Antibody variants against a DUF35 domain-containing protein

The site on this target, a DUF35 domain-containing protein from Actinomycetes, posed a problem of mixed chemistry. Its strands and loops placed acidic and basic side chains beside small nonpolar patches, so a binder had to cover them without stranding charges away from water.

Target sequence: MTQIEDLQGYRDGLARGELCCQLCEACGERQWPPRPACVHCRSFDLRWVVLPDSAALFTWTVVARTRLAGFEEKVPYAVGVLEYPEHELRLVGRLDTDPDRLEVGERFSWTVEPSVDGSPQPVWRPVAAGGAA

Starting antibody Fv: VH: EVQLVQSGAEVKKPGSSVKVSCKASGYTFTEYYIHWVRQAPGQGLEWIGEIYPLDDYANYNQKFKDRATLTVDKSTSTAYMELSSLRSEDTAVYYCARYDSDSYGGGAKVIWGQGTLVTVSS VL: DIQMTQSPSSVSASVGDRVTITCKASQGILESLAWYQQKPGKSPKLLIWAGDLLGSGVPSRFSDSGSGTDFTLTISSLQPEDFATYFCQQKKSKPRTFGGGTKVEIK

A model of the two together, with the target as the first chain:
């Protein structure tokens, strides 16, 4: 219950089509997952802010087999660590692209789209060369 | 290199307004708060407020809430602090500042503008 | 508002001396306190962030201690470049309030 309440700002953002993290207003550090206080300076002055449109792929893994309900037909798929090095922030996300063409440092952009159960989720896709996110 | 460059010194009459600018460079302007702090001659520091440029979200010290206005111009990467109904006790150096996190073990820092002296005299 | 009371208001010391500056909050701020150095005519410089994280380029002779309401900045061996005014700032809540400052003068 408390962990669910800690995620409320994140879920509210997704309902608006926004991928959000907490920003400490006292020290300027961003954090994810959410906490009641800033993990760096312990201030309670936290605000939910929209993440930049694109991030860099730090690493990934390919899920070739799964027993998770609802995912058997989606294999193989990639799960990546997306980073904003300027903010010391990393997120895990499903990559909507061919797993065979992934490269470290490749730019991905997020959009918020319905999942299989209709709930909003971030979807990460490659940013085309010379294109905008 | 991250820099904050402020507008030049101002001399104002009581009852007028002043608008100090703070031009940012070397980083993505919309992704960091700009703080405003002032220092009267020979005195300590006083926090005026802060603004987040992406969405114009601003917080004010209640002492200044009725007279201070923080704004940004995203197209020029410039923050503004306007103080109205000036009094002689508003004579101070006004600073803008941005916090910088320790991404690479170089230590935390606060990036300050050079300061803008505002003198209020009749 | 959380008031920050800083003492002493000034101190004269010799190179090599240990200098201690105290800062007291009017209510608990956990460890949410920063220390700044300001030289005449210049902008403040961050010394210590959120307890014990040194600011960029700050020598290890600067340290702090305390939590709750009572905090101390220590300069373990005063150097000529440490002549300045020192401020604490609480960062737990808004408004971000500063102590009144301590002027350190080299004999």
């Amino acid at each position: 219950m408390t962990q669910i309440e800690d995620l409320q700002g994140y879920r509210d953002g997704l309902a608006r089509g926004e991928l959000c993290c907490q920003l400490c207003e006292a020290c300027g550090e961003r954090q994810w997952p959410p906490r009641p206080a800033c993990v760096h300076c312990r201030s309670f002055d936290l605000r939910w802010v929209v993440l930049p449109d694109s991030a860099a792929l730090f690493t990934w893994t390919v899920v070739a087999r799964t027993r998770l309900a609802g995912f058997e037909e989606k294999v193989p798929y990639a799960v990546g660590v997306l980073e904003y090095p300027e903010h010391e922030l990393r997120l895990v996300g499903r990559l909507d692209t061919d797993p065979d063409r992934l490269e470290v440092g490749e730019r991905f952009s997020w959009t918020v789209e319905p999942s299989v159960d209709g709930s909003p989720q971030p979807v990460w896709r490659p940013v085309a060369a010379g294109g905008a996110a | 290199e991250v820099q904050l460059v402020q507008s030049g010194a101002e001399v104002k009459k009581p009852g007028s307004s002043v608008k100090v600018s703070c031009k940012a460079s070397g980083y993505t302007f919309t992704e960091y708060y700009i703080h405003w702090v002032r220092q009267a001659p020979g005195q300590g520091l006083e926090w005026i407020g802060e603004i987040y440029p992406l969405d114009d979200y601003a917080n004010y010290n209640q002492k200044f809430k009725d007279r201070a206005t923080l704004t940004v111009d995203k197209s020029t990467s410039t923050a503004y602090m306007e103080l109205s109904s000036l009094r002689s006790e508003d004579t101070a150096v006004y600073y803008c500042a941005r916090y910088d996190s320790d991404s690479y073990g170089g230590g935390a820092k606060v990036i300050w503008g050079q300061g803008t002296l505002v003198t209020v005299s009749s | 508002d959380i008031q920050m009371t800083q003492s002493p208001s000034s101190v004269s010391a010799s190179v090599g001396d240990r200098v201690t500056i105290t800062c007291k909050a009017s209510q608990g701020i956990l460890e949410s306190l920063a220390w700044y150095q300001q030289k005449p005519g210049k902008s403040p410089k961050l010394l210590i962030w959120a307890g014990d994280l040194l600011g960029s380029g700050v020598p290890s002779r600067f340290s702090d201690s305390g939590s709750g309401t009572d905090f101390t900045l220590t300069i373990s061996s005063l150097q000529p470049e440490d002549f300045a005014t020192y401020f604490c700032q609480q960062k737990k809540s808004k408004p971000r309030t500063f102590g009144g400052g301590t002027k350190v003068e080299i004999k």

All structures and binding effects here were model predictions, and experiments might show otherwise. H: and L: mark the binder's heavy and light chains, each numbered sequentially, and unprefixed residues belong to the target.

Step 1 made H:D55G in CDR-H2 of the starting design, where the aspartate had formed a salt bridge with target Arg47. The variant was predicted to bind far worse. It could not be placed reliably, but glycine would remove the charge pair and might loosen the loop.

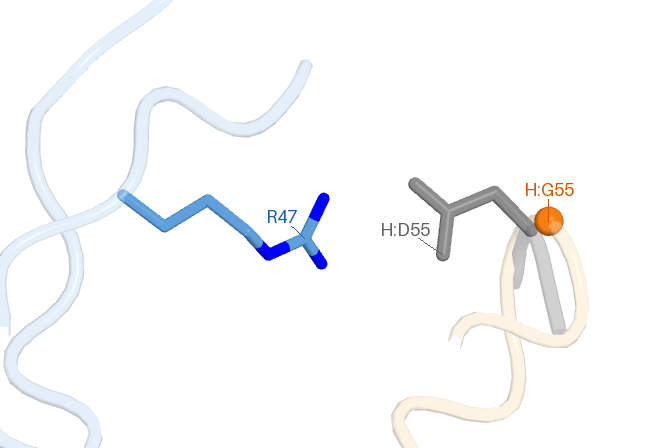
H:D55G overlaid on the earlier pose near Arg47, with the old side chain gray, the new residue orange and the target blue. These views use one predicted model apiece and draw its polar contacts as dashes; the text follows the consensus of the predictions, so the two can differ.

Step 2 combined H:Y52I and L:K91R. The tyrosine had rested against Leu23 and Val49 and hydrogen-bonded to Arg30, while the lysine had touched Ala26 and bonded to its backbone. Predicted affinity turned out far lower. No dependable structure emerged, and neither mutation could be blamed alone.

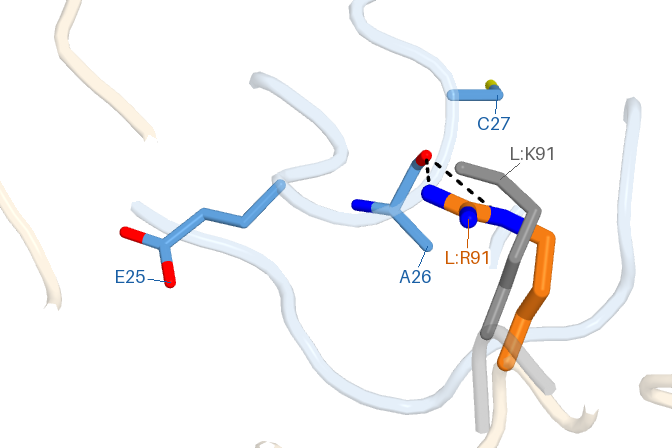
L:K91R beside target Glu25, Ala26 and Cys27.

Step 3 paired H:Y57E with L:W49Y. H:Tyr57 had lain against Arg47, and the framework tryptophan had contacted Cys27 and His40, hydrogen-bonding to the latter. Bearing both mutations, the binder was expected to bind much less strongly. Its placement was uncertain, though reduced aromatic packing was a plausible cause.

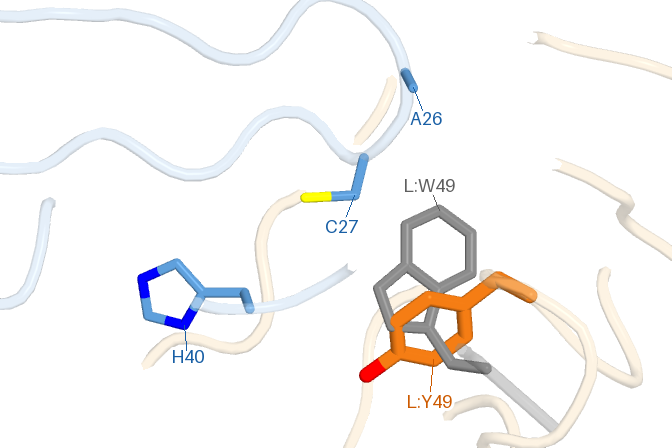
L:W49Y beside target Ala26, Cys27 and His40.

Step 4 made H:D102A in CDR-H3, where the aspartate had only grazed Glu29 and Glu88. Modeling suggested that the binder gained affinity, and the mutation was kept. H:Ala102 formed a backbone hydrogen bond to Glu29, although light-chain links to Cys41 and Arg42 disappeared. Removing a negative charge near those glutamates probably eased repulsion.

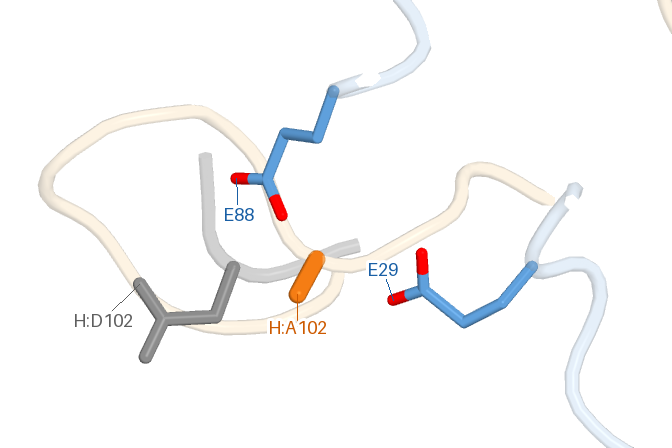
H:D102A with target Glu29 and Glu88.

Step 5 combined H:Y33Q and H:Y52M. H:Tyr33 had packed against Leu23 and Glu25 and hydrogen-bonded to Glu25 and Arg47; H:Tyr52 had contacted Leu23, Arg30, Arg47 and Val49. Compared with the best design so far, the pair produced looser predicted binding. Glutamine lost the Arg47 bond and methionine retained only Leu23. New contacts elsewhere apparently did not make up for the missing rings.

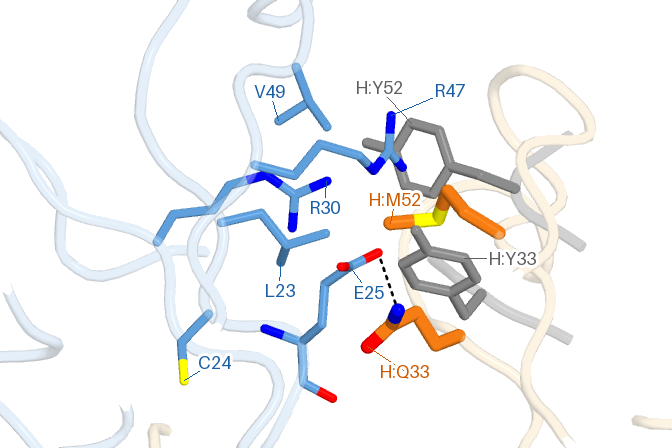
H:Y33Q and H:Y52M among target Leu23, Glu25, Arg30, Arg47 and Val49.

Step 6 introduced H:E31H and H:A102R. The glutamate had touched Pro52 and hydrogen-bonded to His87 and, through its backbone, Arg30, while lying near the like-charged Glu86. The alanine's backbone had bonded to Glu29. By prediction, the variant probably bound far worse. Without a trustworthy structure, the cause stayed open.

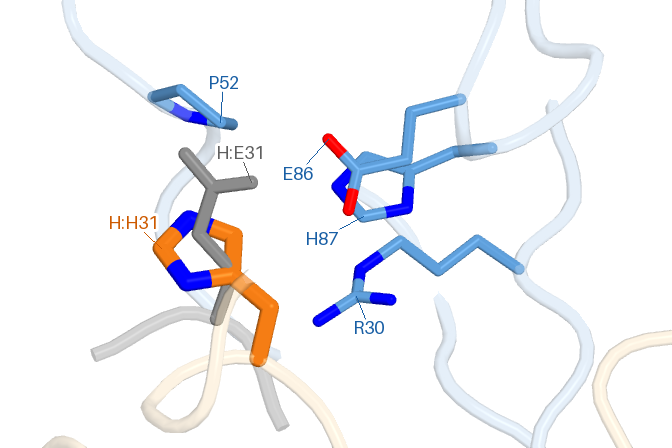
H:E31H near target Arg30, Pro52, Glu86 and His87.

Step 7 joined H:Y33P to L:W49Y, replacing the tyrosine that met Leu23, Glu25 and Arg47 and the tryptophan against Cys27. The pair was computed to bind far worse than the best design so far. No clear binding mode appeared; proline may have distorted CDR-H1, but its share was not isolated.

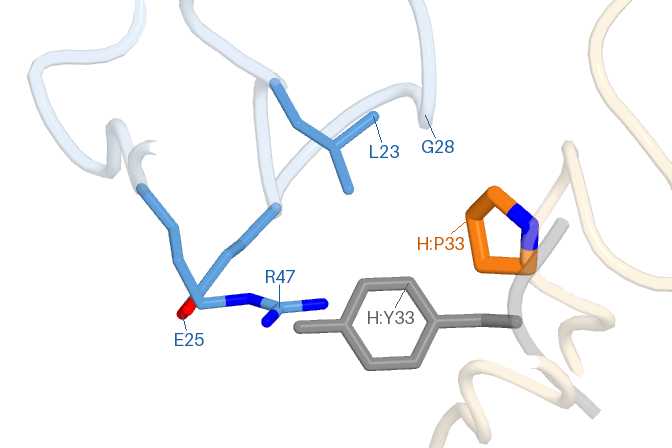
H:Y33P near target Leu23, Glu25 and Arg47.

Step 8 made H:S101R and L:S32V. The heavy-chain serine had touched Glu29, and the light-chain serine had lacked a lasting contact. Predicted affinity came out higher, and both were carried forward. H:Arg101 formed salt bridges with Glu29 and Glu88 and bonded to the backbones of Glu86 and His87. L:Val32 settled against Cys41, and L:Glu31 regained its bridge to Arg42. Charge pairing, nonpolar packing or both could have helped.

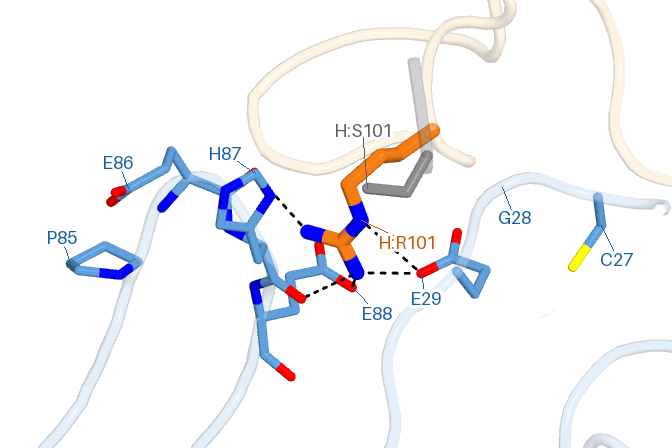
H:S101R with target Glu29, Glu86, His87 and Glu88.

Step 9 made H:Y33L, removing the ring against Leu23 and Glu25 and its hydrogen bonds to Glu25 and Arg47. The binder was predicted to bind with about unchanged strength, and tyrosine stayed. Leucine preserved the packing without the bonds, suggesting that nonpolar bulk mattered most here.

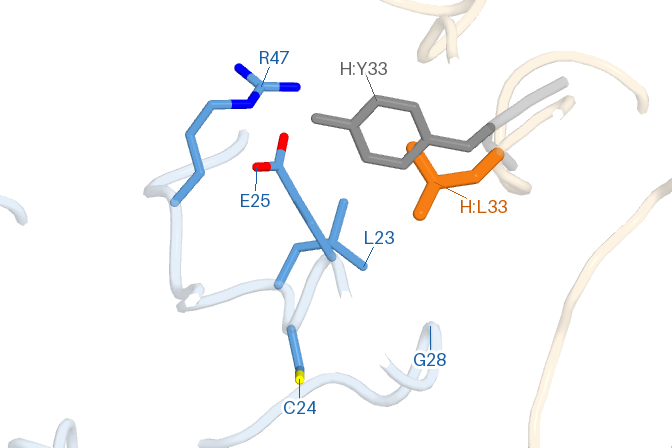
H:Y33L beside target Leu23, Glu25 and Arg47.

Step 10 combined H:E31D and H:R101S. The glutamate had contacted Arg30, Pro52 and His87, and the arginine had engaged Glu29 and the stretch from Glu86 to Glu88. Modeling suggested a large loss of affinity. Aspartate kept most contacts but missed Pro52, serine merely brushed the target, and H:Tyr104 lost its backbone bond to Glu88. The missing salt bridges were a possible cause, though the shorter acid might also have mattered.

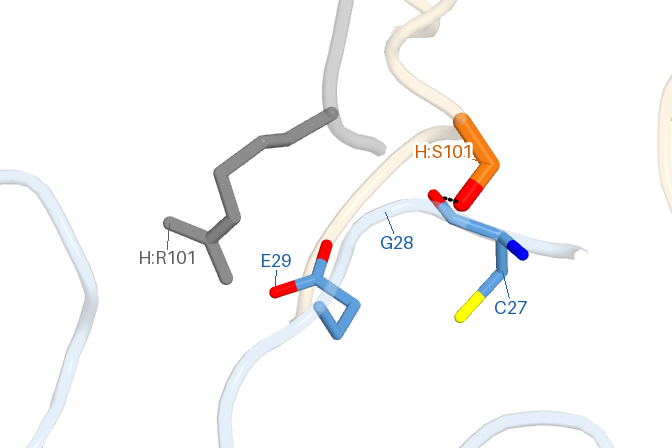
H:R101S near target Cys27, Gly28 and Glu29, with the old binder overlaid on the new pose.

Step 11 introduced H:L54K and H:Y104R. The leucine had scarcely reached Val50; the tyrosine had lain against Pro85 and Glu88, its backbone bonding to the latter. The pair produced tighter predicted binding and was kept. H:Lys54 hydrogen-bonded to the Val50 backbone, whereas H:Arg104 only skimmed Glu88. H:Glu31 gained a salt bridge with Arg30 and no longer lay near Glu86, while L:Glu31 lost its bridge to Arg42. Better polar pairing may have outweighed the losses, but neither mutation was tested alone.

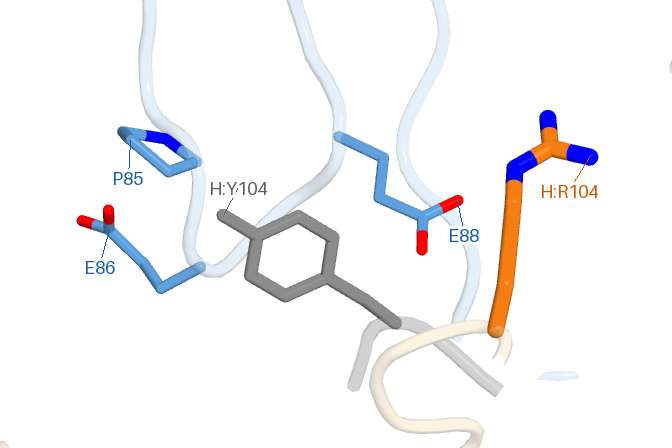
H:Y104R beside target Pro85, Glu86 and Glu88.

Step 12 paired H:Y57K with H:R101S. The tyrosine had leaned on Arg47, and the arginine by then engaged only Glu29. Relative to the best design so far, the modeled variant probably bound about the same, and it was not adopted. Lysine still lay along Arg47, while serine held no stable contact. The arginine's reduced role might explain the contrast with step 10, as might the different accompanying mutation.

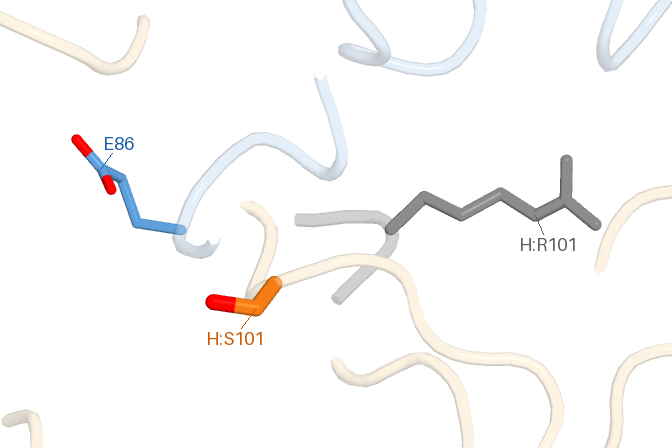
H:R101S with target Glu86, the old binder superimposed on the new pose.

Step 13 made H:D55W at the aspartate paired with Arg47. The variant was predicted to bind far worse. Its orientation was unresolved, but with both glycine and tryptophan faring badly, the lost charge seemed a likelier cause than size.

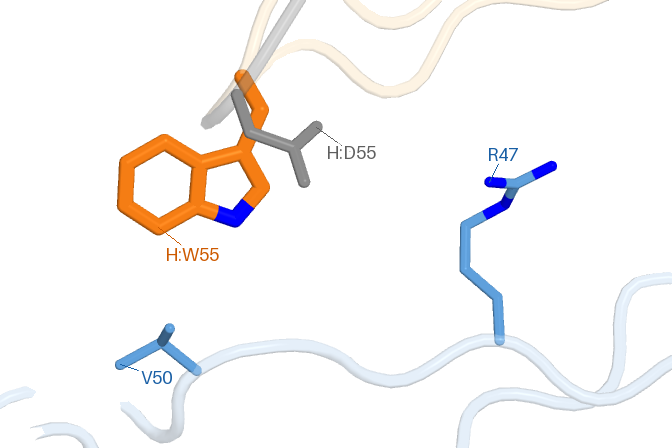
H:D55W near target Arg47 and Val50.

Step 14 combined H:Y32R and H:Y52V. H:Tyr32 had lightly touched Glu86 and His87, and H:Tyr52 had engaged Leu23, Val49 and Arg30. Computed affinity turned out far lower, with no reliable complex. Every replacement of H:Tyr52 had accompanied a loss, hinting that its ring mattered, although another mutation was always present.

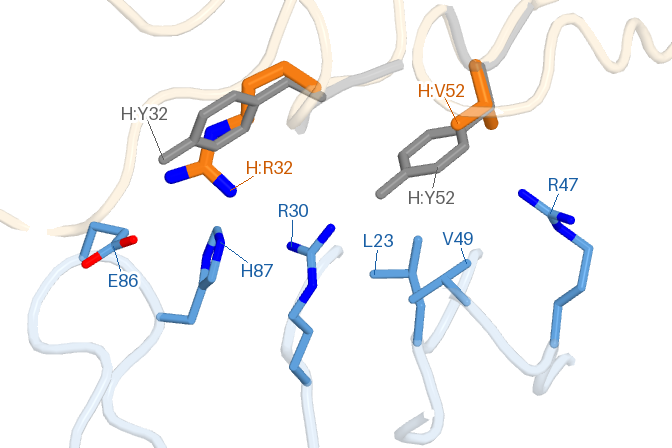
H:Y52V and H:Y32R overlaid on the earlier pose, with target Leu23, Arg30, Val49, Glu86 and His87.

Step 15 made H:Y32T and L:K94Y. The tyrosine had skirted Glu86 and His87, while the lysine had formed salt bridges with Glu25 and Asp45. With these mutations, the binder was expected to bind much less strongly. The geometry was uncertain; losing the positive charge seemed the likelier cause, though H:Y32T could not be excluded.

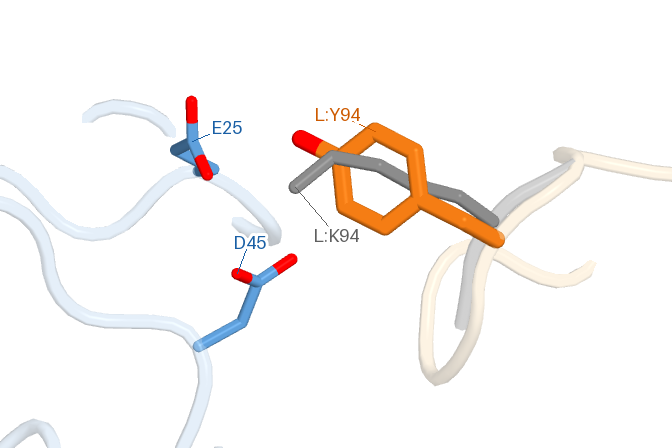
L:K94Y overlaid on the earlier pose, near target Glu25 and Asp45.

Step 16 made H:Y33P alone, at the tyrosine contacting Leu23, Glu25 and Arg47. Modeling suggested a steep fall in affinity. Proline touched only Leu23, and packing gained elsewhere did not compensate. Unlike leucine, it probably lacked the reach to cover Glu25, and it may have strained the backbone.

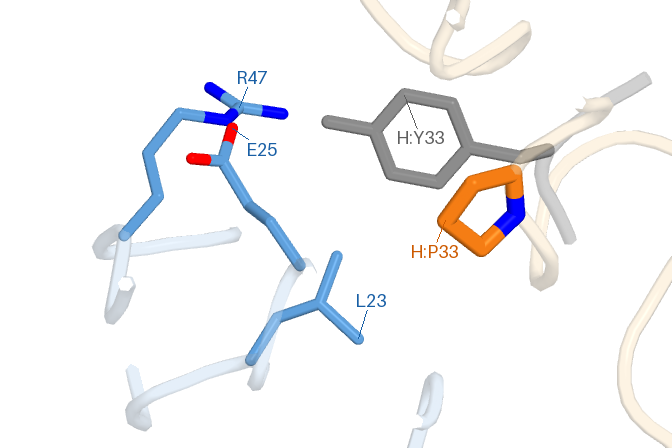
H:Y33P with target Leu23, Glu25 and Arg47.

The best design overall came from step 11. It carried H:L54K, H:S101R, H:D102A, H:Y104R and L:S32V, and was predicted to bind far better than the start, with a confidently modeled interface.

Final sequence: VH: EVQLVQSGAEVKKPGSSVKVSCKASGYTFTEYYIHWVRQAPGQGLEWIGEIYPKDDYANYNQKFKDRATLTVDKSTSTAYMELSSLRSEDTAVYYCARYDRASRGGGAKVIWGQGTLVTVSS VL: DIQMTQSPSSVSASVGDRVTITCKASQGILEVLAWYQQKPGKSPKLLIWAGDLLGSGVPSRFSDSGSGTDFTLTISSLQPEDFATYFCQQKKSKPRTFGGGTKVEIK

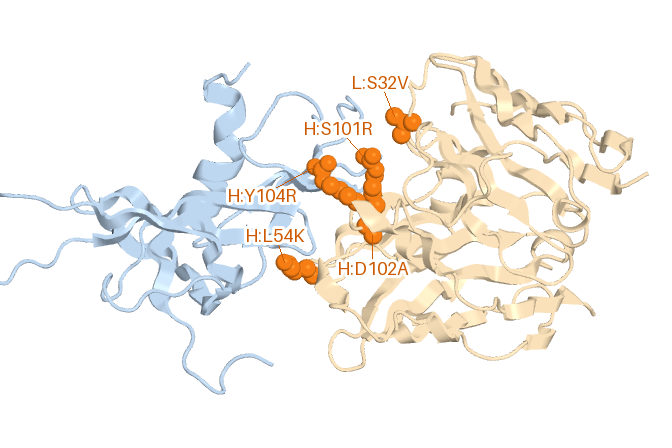
The final complex, with the target pale blue, the binder pale orange and side chains differing from the start as orange spheres.

The predictions favored an acid at H:55 facing Arg47 and a sizable hydrophobic side chain, tyrosine or leucine, at H:33 against Leu23 and Glu25. They also preferred alanine to aspartate at H:102, near Glu29 and Glu88. Less directly, paired mutations supported tyrosine at H:52, glutamate at H:31, tryptophan at L:49 and lysine at L:94, which met Glu25 and Asp45 alongside L:Arg96. Basic residues at H:54, H:101 and H:104 and valine at L:32 accompanied predicted gains, although H:Arg101 appeared replaceable in the final setting. The changes to avoid were proline at H:33, removal of the charges facing Arg47 or Glu25 and Asp45, and probably loss of the aromatic ring over Leu23 and Val49.